# Exploring a minibinder against barrier-to-autointegration factor

The target is barrier-to-autointegration factor: MTTSQKHRDFVAEPMGEKPVGSLAGIGEVLGKKLEDKGFDKAYVVLGQFLVLKKDEDLFREWLKDTCGANAKQSRDCFGCLREWCDAFL

The starting minibinder is: SMEKQVEETMEIVKKMARLLAKAYKKMGYTVDEAFELFVEAFQIGLKAKFMGLPMSKEEREELEERVKKAIEENEEENKEILKEAMEKAPN

Computed backbone of the complex, before any changes:
């Protein structure tokens, strides 16, 4: 599977305090919607991903319901978080 | 300072408890089950955050240990915050 440059950039280094818009699949529009609900940093979205036990269907449904992510956007974000966790956790 | 980082982290604990409560309520977890999952997810989320701070490995490990201790010392308060947030969360 091909990954975007944004995906590769995100998983290449520690998450730190990167904004939510640093996640693959999360652009300015989705990022603002997430920020409005308190998910302003990538590590907060990581928290949600972990609460959902890294379950792909649950996480992608949550993302769709929360900020309107389409199928590609939610798949990209899930894969980005999953790969980051595999590399650093 | 490390003391300031611990204080800021305790505020982040409260924020994340409120944000994650909706998911726990939707999934049907009890407060006890939700709290156990919250502590695990929160410690991992903080580890991810701290990895990006400009500090030595030794300093990061000390910060993680101080935060873990602070969470344990404030367990009942943090659990009550999660409980209240779950009760107030929309379905």
């Amino acid at each position: 599977m091909t990954t975007s440059q944004k995906h590769r950039d995100f998983v290449a280094e520690p998450m730190g305090e990167k904004p939510v818009g640093s996640l693959a699949g999360i652009g300015e529009v989705l990022g603002k919607k997430l920020e409005d609900k308190g998910f302003d940093k990538a590590y907060v979205v990581l928290g949600q991903f972990l609460v959902l036990k890294k379950d792909e269907d649950l996480f992608r449904e949550w993302l769709k319901d929360t900020c309107g992510a389409n199928a590609k956007q939610s798949r990209d974000c899930f894969g980005c978080l999953r790969e980051w966790c595999d590399a650093f956790l | 300072s490390m003391e300031k980082q611990v204080e800021e982290t305790m505020e982040i604990v409260k924020k994340m408890a409120r944000l994650l409560a909706k998911a726990y309520k939707k999934m049907g977890y009890t407060v006890d089950e939700a709290f156990e999952l919250f502590v695990e997810a929160f410690q991992i989320g903080l580890k991810a955050k701290f990895m990006g701070l400009p500090m030595s490995k030794e300093e990061r490990e000390e910060l993680e240990e101080r935060v873990k201790k602070a969470i344990e010392e404030n367990e009942e308060e943090n659990k009550e915050i999660l409980k209240e947030a779950m009760e107030k969360a929309p379905n």

All structures and binding changes here are computed predictions, not laboratory measurements.

## 1. What does L19F do in the first helix?

L19F weakens predicted binding, so the starting design remains the template, the best design so far on which each variant is built. The binder's leucine rests against target G38 and F39. Phenylalanine keeps F39 but trades G38 for K37, while binder K15 loses its hydrogen bond to the target's G38 backbone and its salt bridge with D40. The ring may fit this loop less comfortably than leucine does.

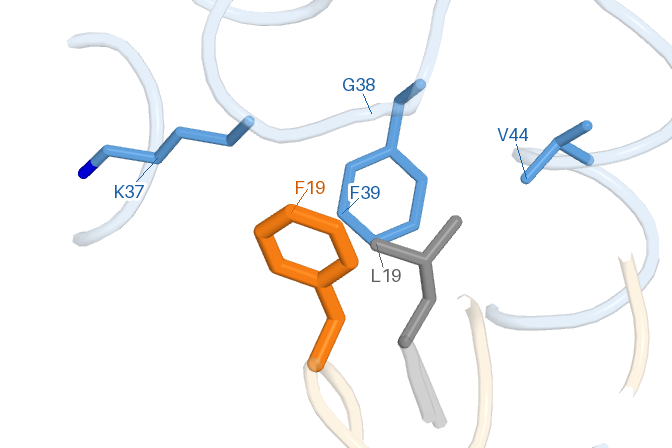
L19F, with the old side chain in gray, the new one in orange, and target K37, G38, F39 and V44 in blue. Each close-up shows one of several predicted models, with close polar atoms joined by dashes; the text counts only contacts that most of the models share.

## 2. How does the second helix respond to A48T?

A48T brings a large predicted loss. In the template, binder A48 nestles against target M15 and W84, and its backbone forms a hydrogen bond with that of target G16. The variant cannot be placed reliably on the target. Threonine branches right beside the backbone, so it plausibly crowds a spot where the chains come very close.

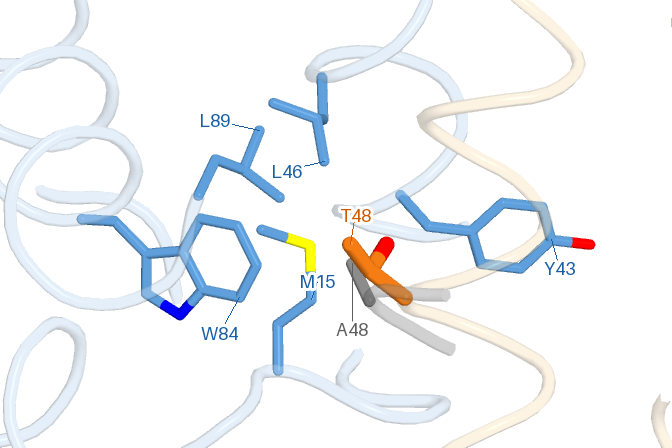
A48T among target M15, Y43, L46, W84 and L89.

## 3. What happens when I12E and E65K come together?

With I12E and E65K, predicted binding is much stronger, and this variant becomes the template. In helix 1, isoleucine leans on target Y43; glutamate preserves that contact and adds a hydrogen bond to the tyrosine. Binder position 65, in helix 3, has no lasting contact with the target in either form.

The gain comes even though binder K15 loses its hydrogen bond to target G38, binder A41 its packing against target L50, and binder K49 its salt bridge with target E17. The new hydrogen bond is an appealing explanation, but the effects of the two substitutions cannot be separated.

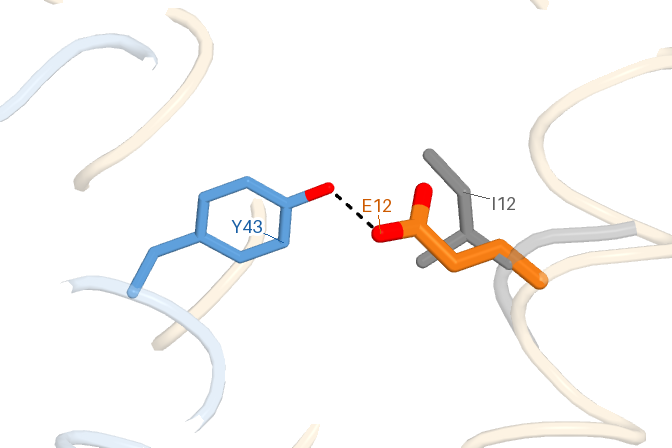
I12E beside target Y43.

## 4. Does L53I make a difference?

L53I, in the loop after helix 2, gives a predicted loss. Both isomers touch target E17, and the variant even restores binder A41's packing against target L50 and binder K49's salt bridge with E17. The contacts do not explain this result.

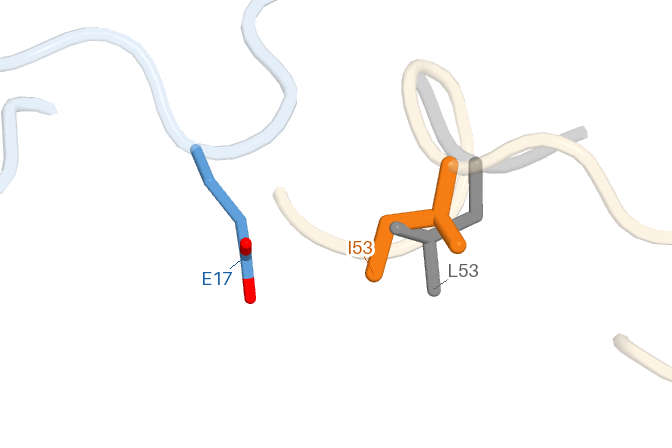
L53I next to target E17.

## 5. How does E12I fare alongside A48T?

Pairing E12I with A48T makes predicted binding much weaker, and no dependable bound structure emerges. Isoleucine cannot make the glutamate's hydrogen bond to target Y43, while threonine adds bulk where alanine meets target M15, G16 and W84. A48T is damaging alone in variant 2, so this pair says little about position 12.

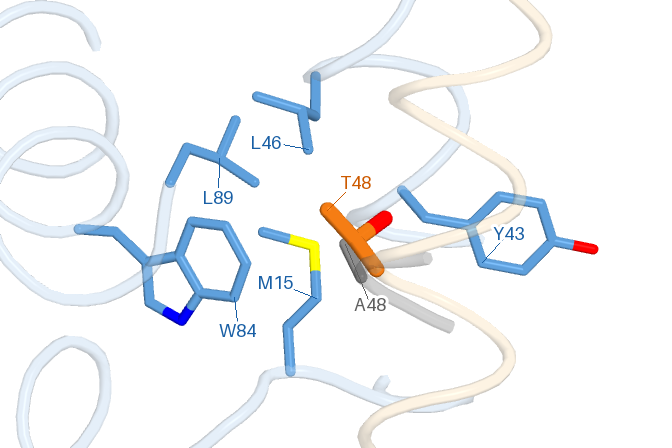
The A48T half of the pair, with target M15, Y43, L46, W84 and L89.

## 6. What do M51V and G52Y do at the end of helix 2?

Together, M51V and G52Y cause a large predicted loss. In the template, binder M51 lies against target P14, W84 and F88, and binder G52 just grazes target P14 and G16. The variant's position on the target is uncertain. Valine may lack methionine's reach, or tyrosine may need room that glycine does not.

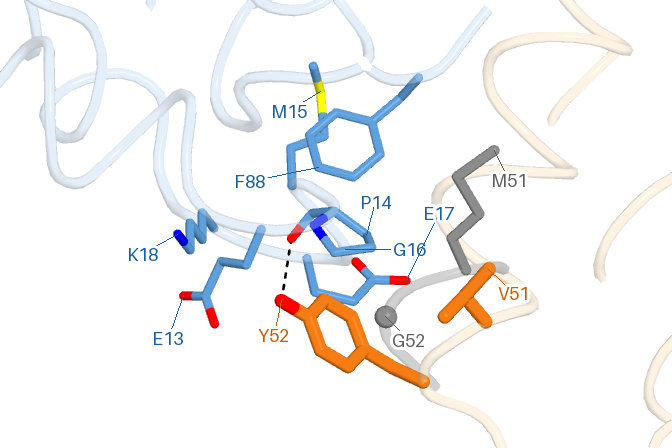
M51V and G52Y beside target F88 and the target stretch from E13 to K18.

## 7. What comes of G45F in helix 2?

Predicted binding falls sharply with G45F. The glycine only brushes target Y43, L46 and L50, whereas phenylalanine settles against Y43. Binder K49 regains its salt bridge with target E17, but binder L53 loses touch with that residue. A broad, rigid ring may be an awkward shape here, despite the contact it adds.

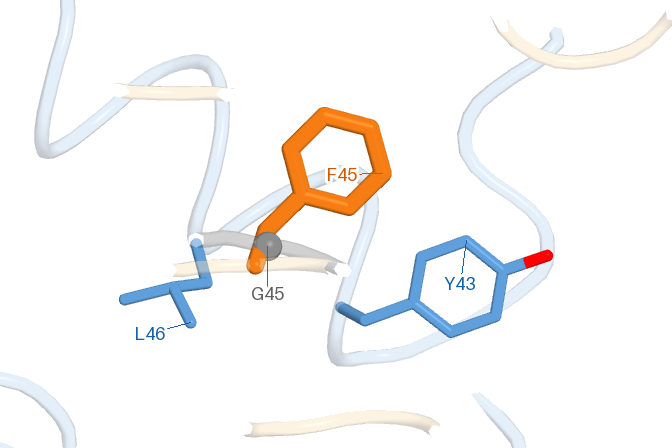
G45F near target Y43 and L46.

## 8. How does K49M affect the design?

K49M produces a large predicted loss. The binder's lysine, in helix 2, runs alongside target E17 and Y43; with methionine, the complex has no well-defined arrangement. The side chains are similar in length, which suggests that a positive charge near E17 is useful even though the template shows no salt bridge there.

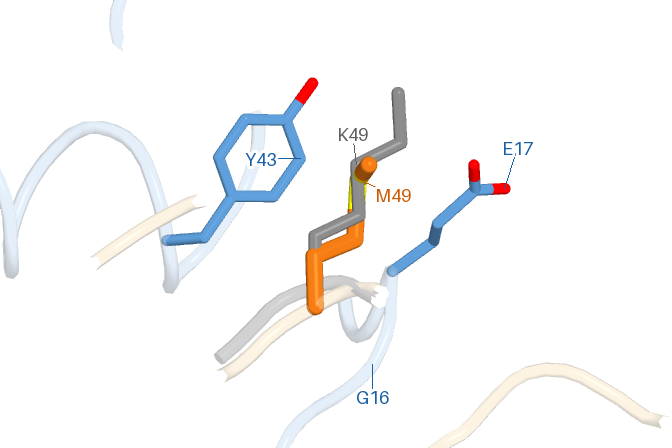
K49M with target G16, E17 and Y43.

## 9. What is the effect of M51Y?

With M51Y, predicted binding is far weaker, and the binder's placement is too uncertain to show new contacts. Methionine can bend to follow the rings of target P14, W84 and F88. Tyrosine might seem a natural partner for them, but it is wider, stiffer and tipped with a polar hydroxyl, any of which could spoil the fit.

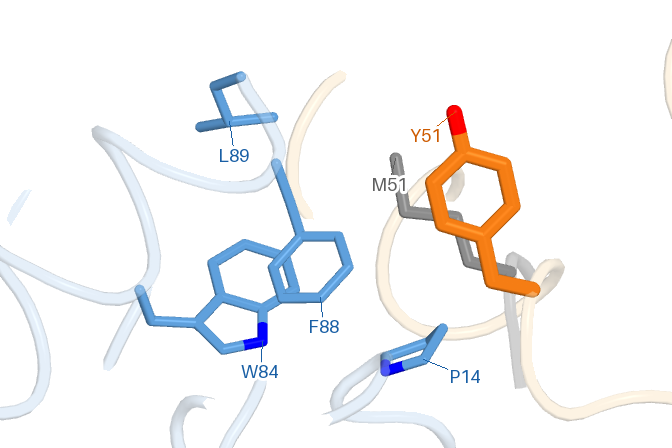
M51Y among target P14, W84, F88 and L89.

## 10. Does A89V change anything?

A89V leaves predicted binding essentially unchanged and is not carried forward. Binder position 89 sits in the loop at the C-terminus, where neither alanine nor valine holds a contact with the target. The extra hydrophobic bulk apparently has nothing to act on.

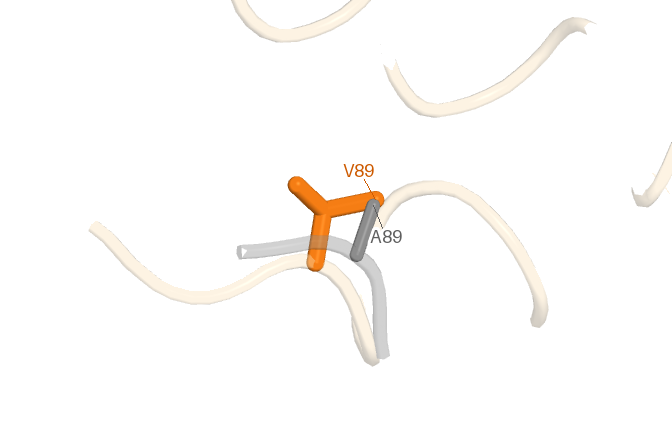
A89V, with no target residue close enough to be drawn.

## 11. How does M51I compare?

M51I leads to a large predicted loss, with no trustworthy picture of the complex. Isoleucine is hydrophobic like methionine, but shorter and branched near the backbone. Taken with the tyrosine result, this suggests that target P14, W84 and F88 call for a long, flexible chain, and that hydrophobicity alone is not enough.

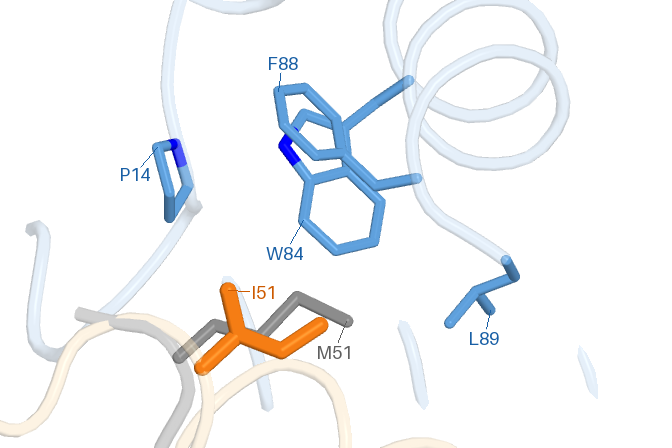
M51I facing target P14, W84, F88 and L89.

## 12. What follows from combining L19W and A41K?

The variant with L19W and A41K is predicted to bind much more weakly, and how it would sit is unresolved. Tryptophan brings a bulky ring system to where leucine meets target G38 and F39. Lysine puts a long, charged chain where alanine skims the nonpolar surface of target G47, L50 and V51. Either could be responsible.

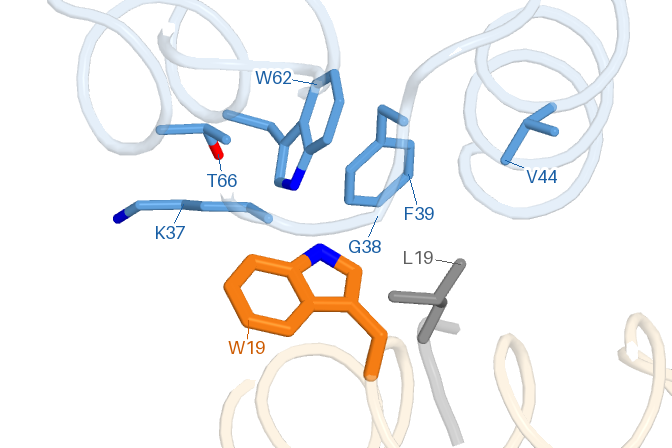
L19W with target K37, G38, F39, V44, W62 and T66.

## 13. What does A41L do in helix 2?

A large predicted loss follows A41L. Leucine presses against target L50 and V51, which alanine hardly reaches, and contacts appear elsewhere, including binder A23 with target V51 and binder M27 with target L58. However, binder Y29 loses its hydrogen bond to target K53, and binder M51 parts from target W84. The larger side chain may shift the binder at the expense of more useful interactions.

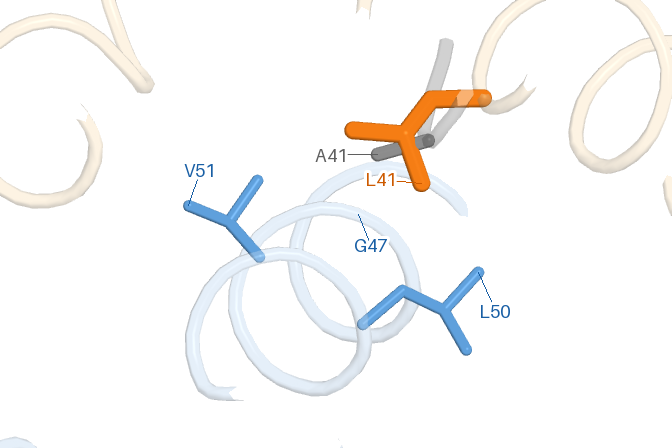
A41L opposite target G47, L50 and V51.

## 14. How does G45D play out?

G45D makes predicted binding much weaker. Unlike glycine, aspartate sits firmly against target Y43 and forms a hydrogen bond to the backbone of target G47. Meanwhile, binder M51 loses target W84 and binder L53 loses target E17. Stripping water from a charged group in this largely nonpolar spot probably costs more than the hydrogen bond repays.

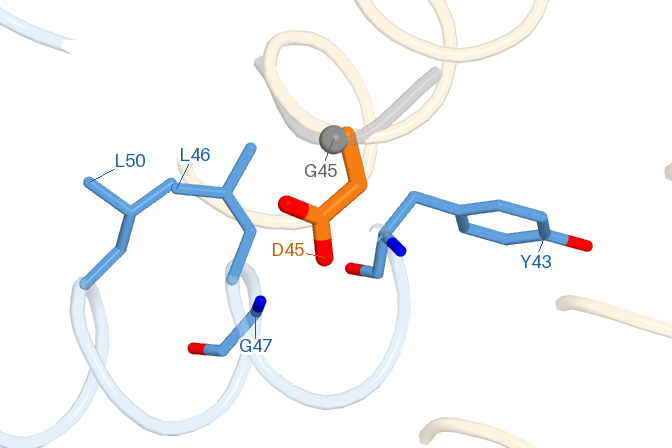
G45D among target Y43, L46, G47 and L50.

## 15. What comes of G45M?

G45M gives a large predicted gain and joins the template. Methionine stretches across target Y43 and G47, where glycine offers almost no contact, although the hydrogen bond from binder Y29 to target K53 disappears. Set beside phenylalanine and aspartate, this suggests a space worth filling, provided the side chain is both nonpolar and flexible enough to adapt to it.

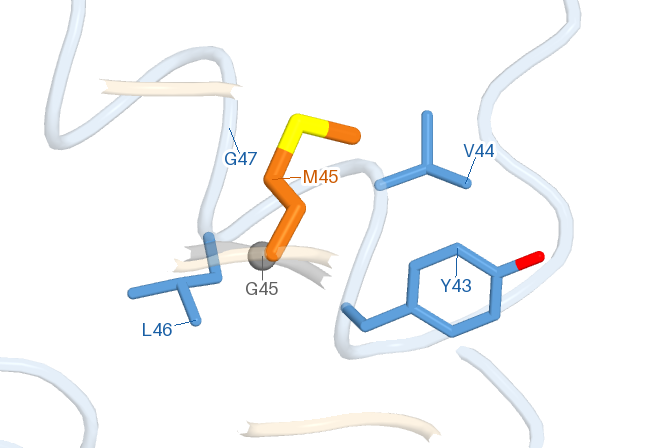
G45M among target Y43, V44, L46 and G47.

## 16. How do A41S and A48T behave as a pair?

Predicted binding drops steeply with A41S and A48T. Serine keeps the contact with target L50 that binder A41 makes in this template. Threonine still meets target M15 and W84 and adds L46, but the backbone hydrogen bond to target G16 is gone, as is binder M51's contact with target F88. This fits the idea that threonine pries the backbones apart, though serine may share the blame.

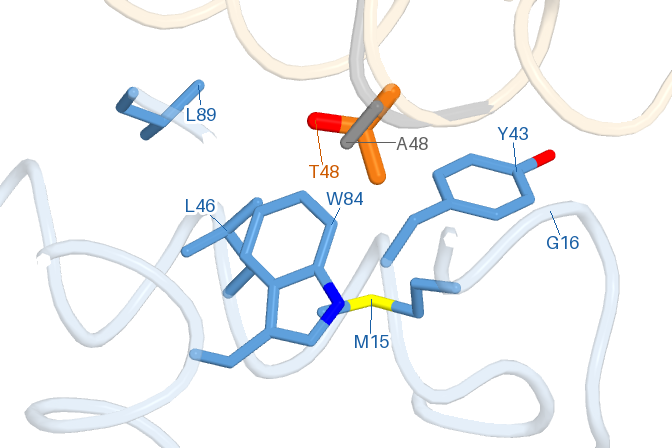
A48T with target M15, G16, Y43, L46, W84 and L89.

## 17. What does Y24L do in helix 1?

Y24L strengthens predicted binding, and the variant becomes the template. Tyrosine and leucine both touch target V51, so the visible difference lies nearby: binder L37, in helix 2, now reaches target V51 and K53. The smaller side chain may let the neighboring helix settle closer while keeping the hydrophobic contact.

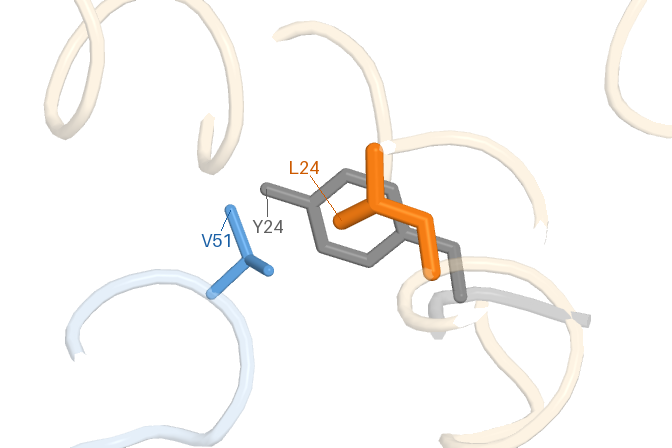
Y24L beside target V51.

## 18. How does L19F fare on the current template?

L19F is again a predicted loss. As before, the ring keeps target F39 and exchanges G38 for K37. Binder L20, A23 and A41 lose their respective contacts with target G47, L52 and L50. Binder M16 picks up target G47 and binder E12 picks up target V44, but E12 also approaches the like-charged target D40. Seeing a loss on two templates suggests that leucine is the better shape for this site.

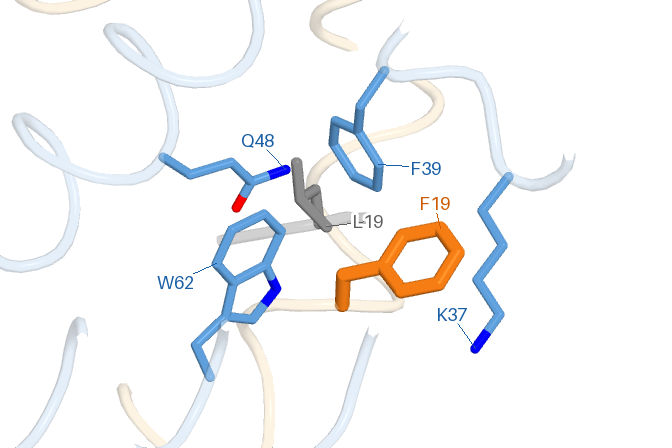
L19F with target K37, F39, Q48 and W62, the old binder laid onto the new pose.

## 19. What happens with L20E and A23Y?

Predicted binding is weaker with L20E and A23Y, so the template stays. In helix 1, binder L20 covers target G47, Q48 and V51; glutamate keeps only Q48 of these, and instead contacts target W62 and forms a hydrogen bond to it. Tyrosine retains alanine's contact with target L52, extends to E61 and W62, and forms a hydrogen bond to D65.

Binder L19, meanwhile, comes away from target G38 and F39, and binder E12 nears target D40. The new polar contacts may not make up for the lost hydrophobic packing, though neither substitution is tested alone.

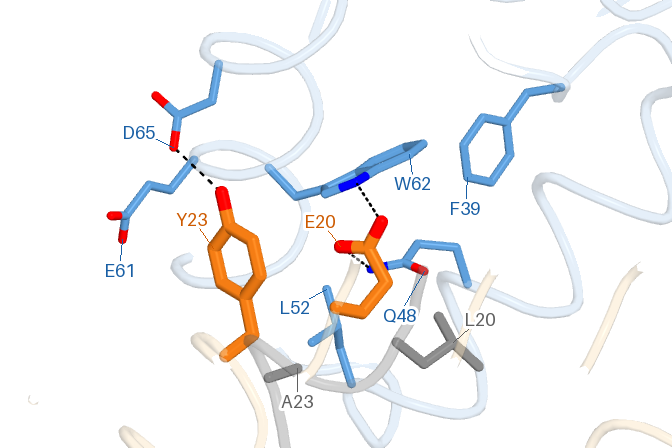
L20E and A23Y with target F39, Q48, L52, E61, W62 and D65, the old binder laid onto the new pose.

## What does this target want from a binder?

The best design overall is variant 17, which carries I12E, Y24L, G45M and E65K and has much stronger predicted binding than the start: SMEKQVEETMEEVKKMARLLAKALKKMGYTVDEAFELFVEAFQIMLKAKFMGLPMSKEEREELEKRVKKAIEENEEENKEILKEAMEKAPN

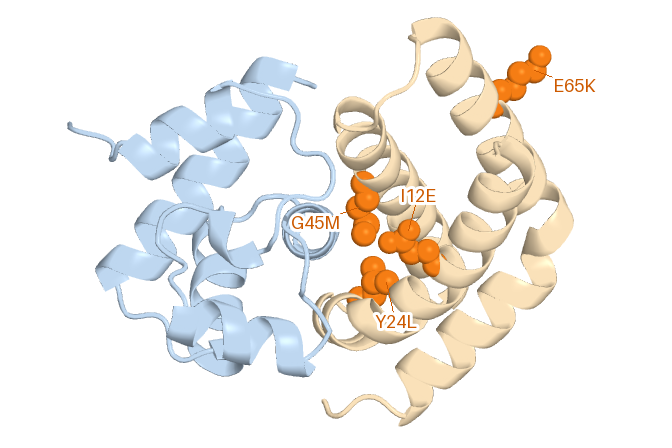
The final complex, with the target in pale blue, the binder in pale orange, and side chains that differ from the start as orange spheres.

The predictions favor a mostly aliphatic face laid over the target surface from G38 to L52. On binder helix 1, L19 meets target G38 and F39, L20 and L24 share target V51, and A23 and M27 lie against target L52. Leucine is preferred to the aromatic residues tried at 19 and 24. Binder E12 offers a hydrogen bond to target Y43, although its predicted benefit is seen only together with E65K.

On helix 2, binder L37 and I44 extend the hydrophobic face, and the predictions favor a particular pattern of small and long side chains around them. Alanine suits position 41, over target L50, and position 48, where the backbone pairs with target G16. Flexible methionine suits position 45, against target Y43 and G47, and position 51, against target P14, W84 and F88. Beside target E17, lysine is preferred at 49 and leucine at 53.

The predictions argue against rings at binder positions 19, 45 and 51, branching close to the backbone at 48, 51 and 53, extra bulk at 41, a negative charge at 45, and removing the charge at 49. Several variants add contacts yet lose predicted binding, so the favored side chain is one that fits its own site while leaving the main hydrophobic contacts and the backbone hydrogen bond in place.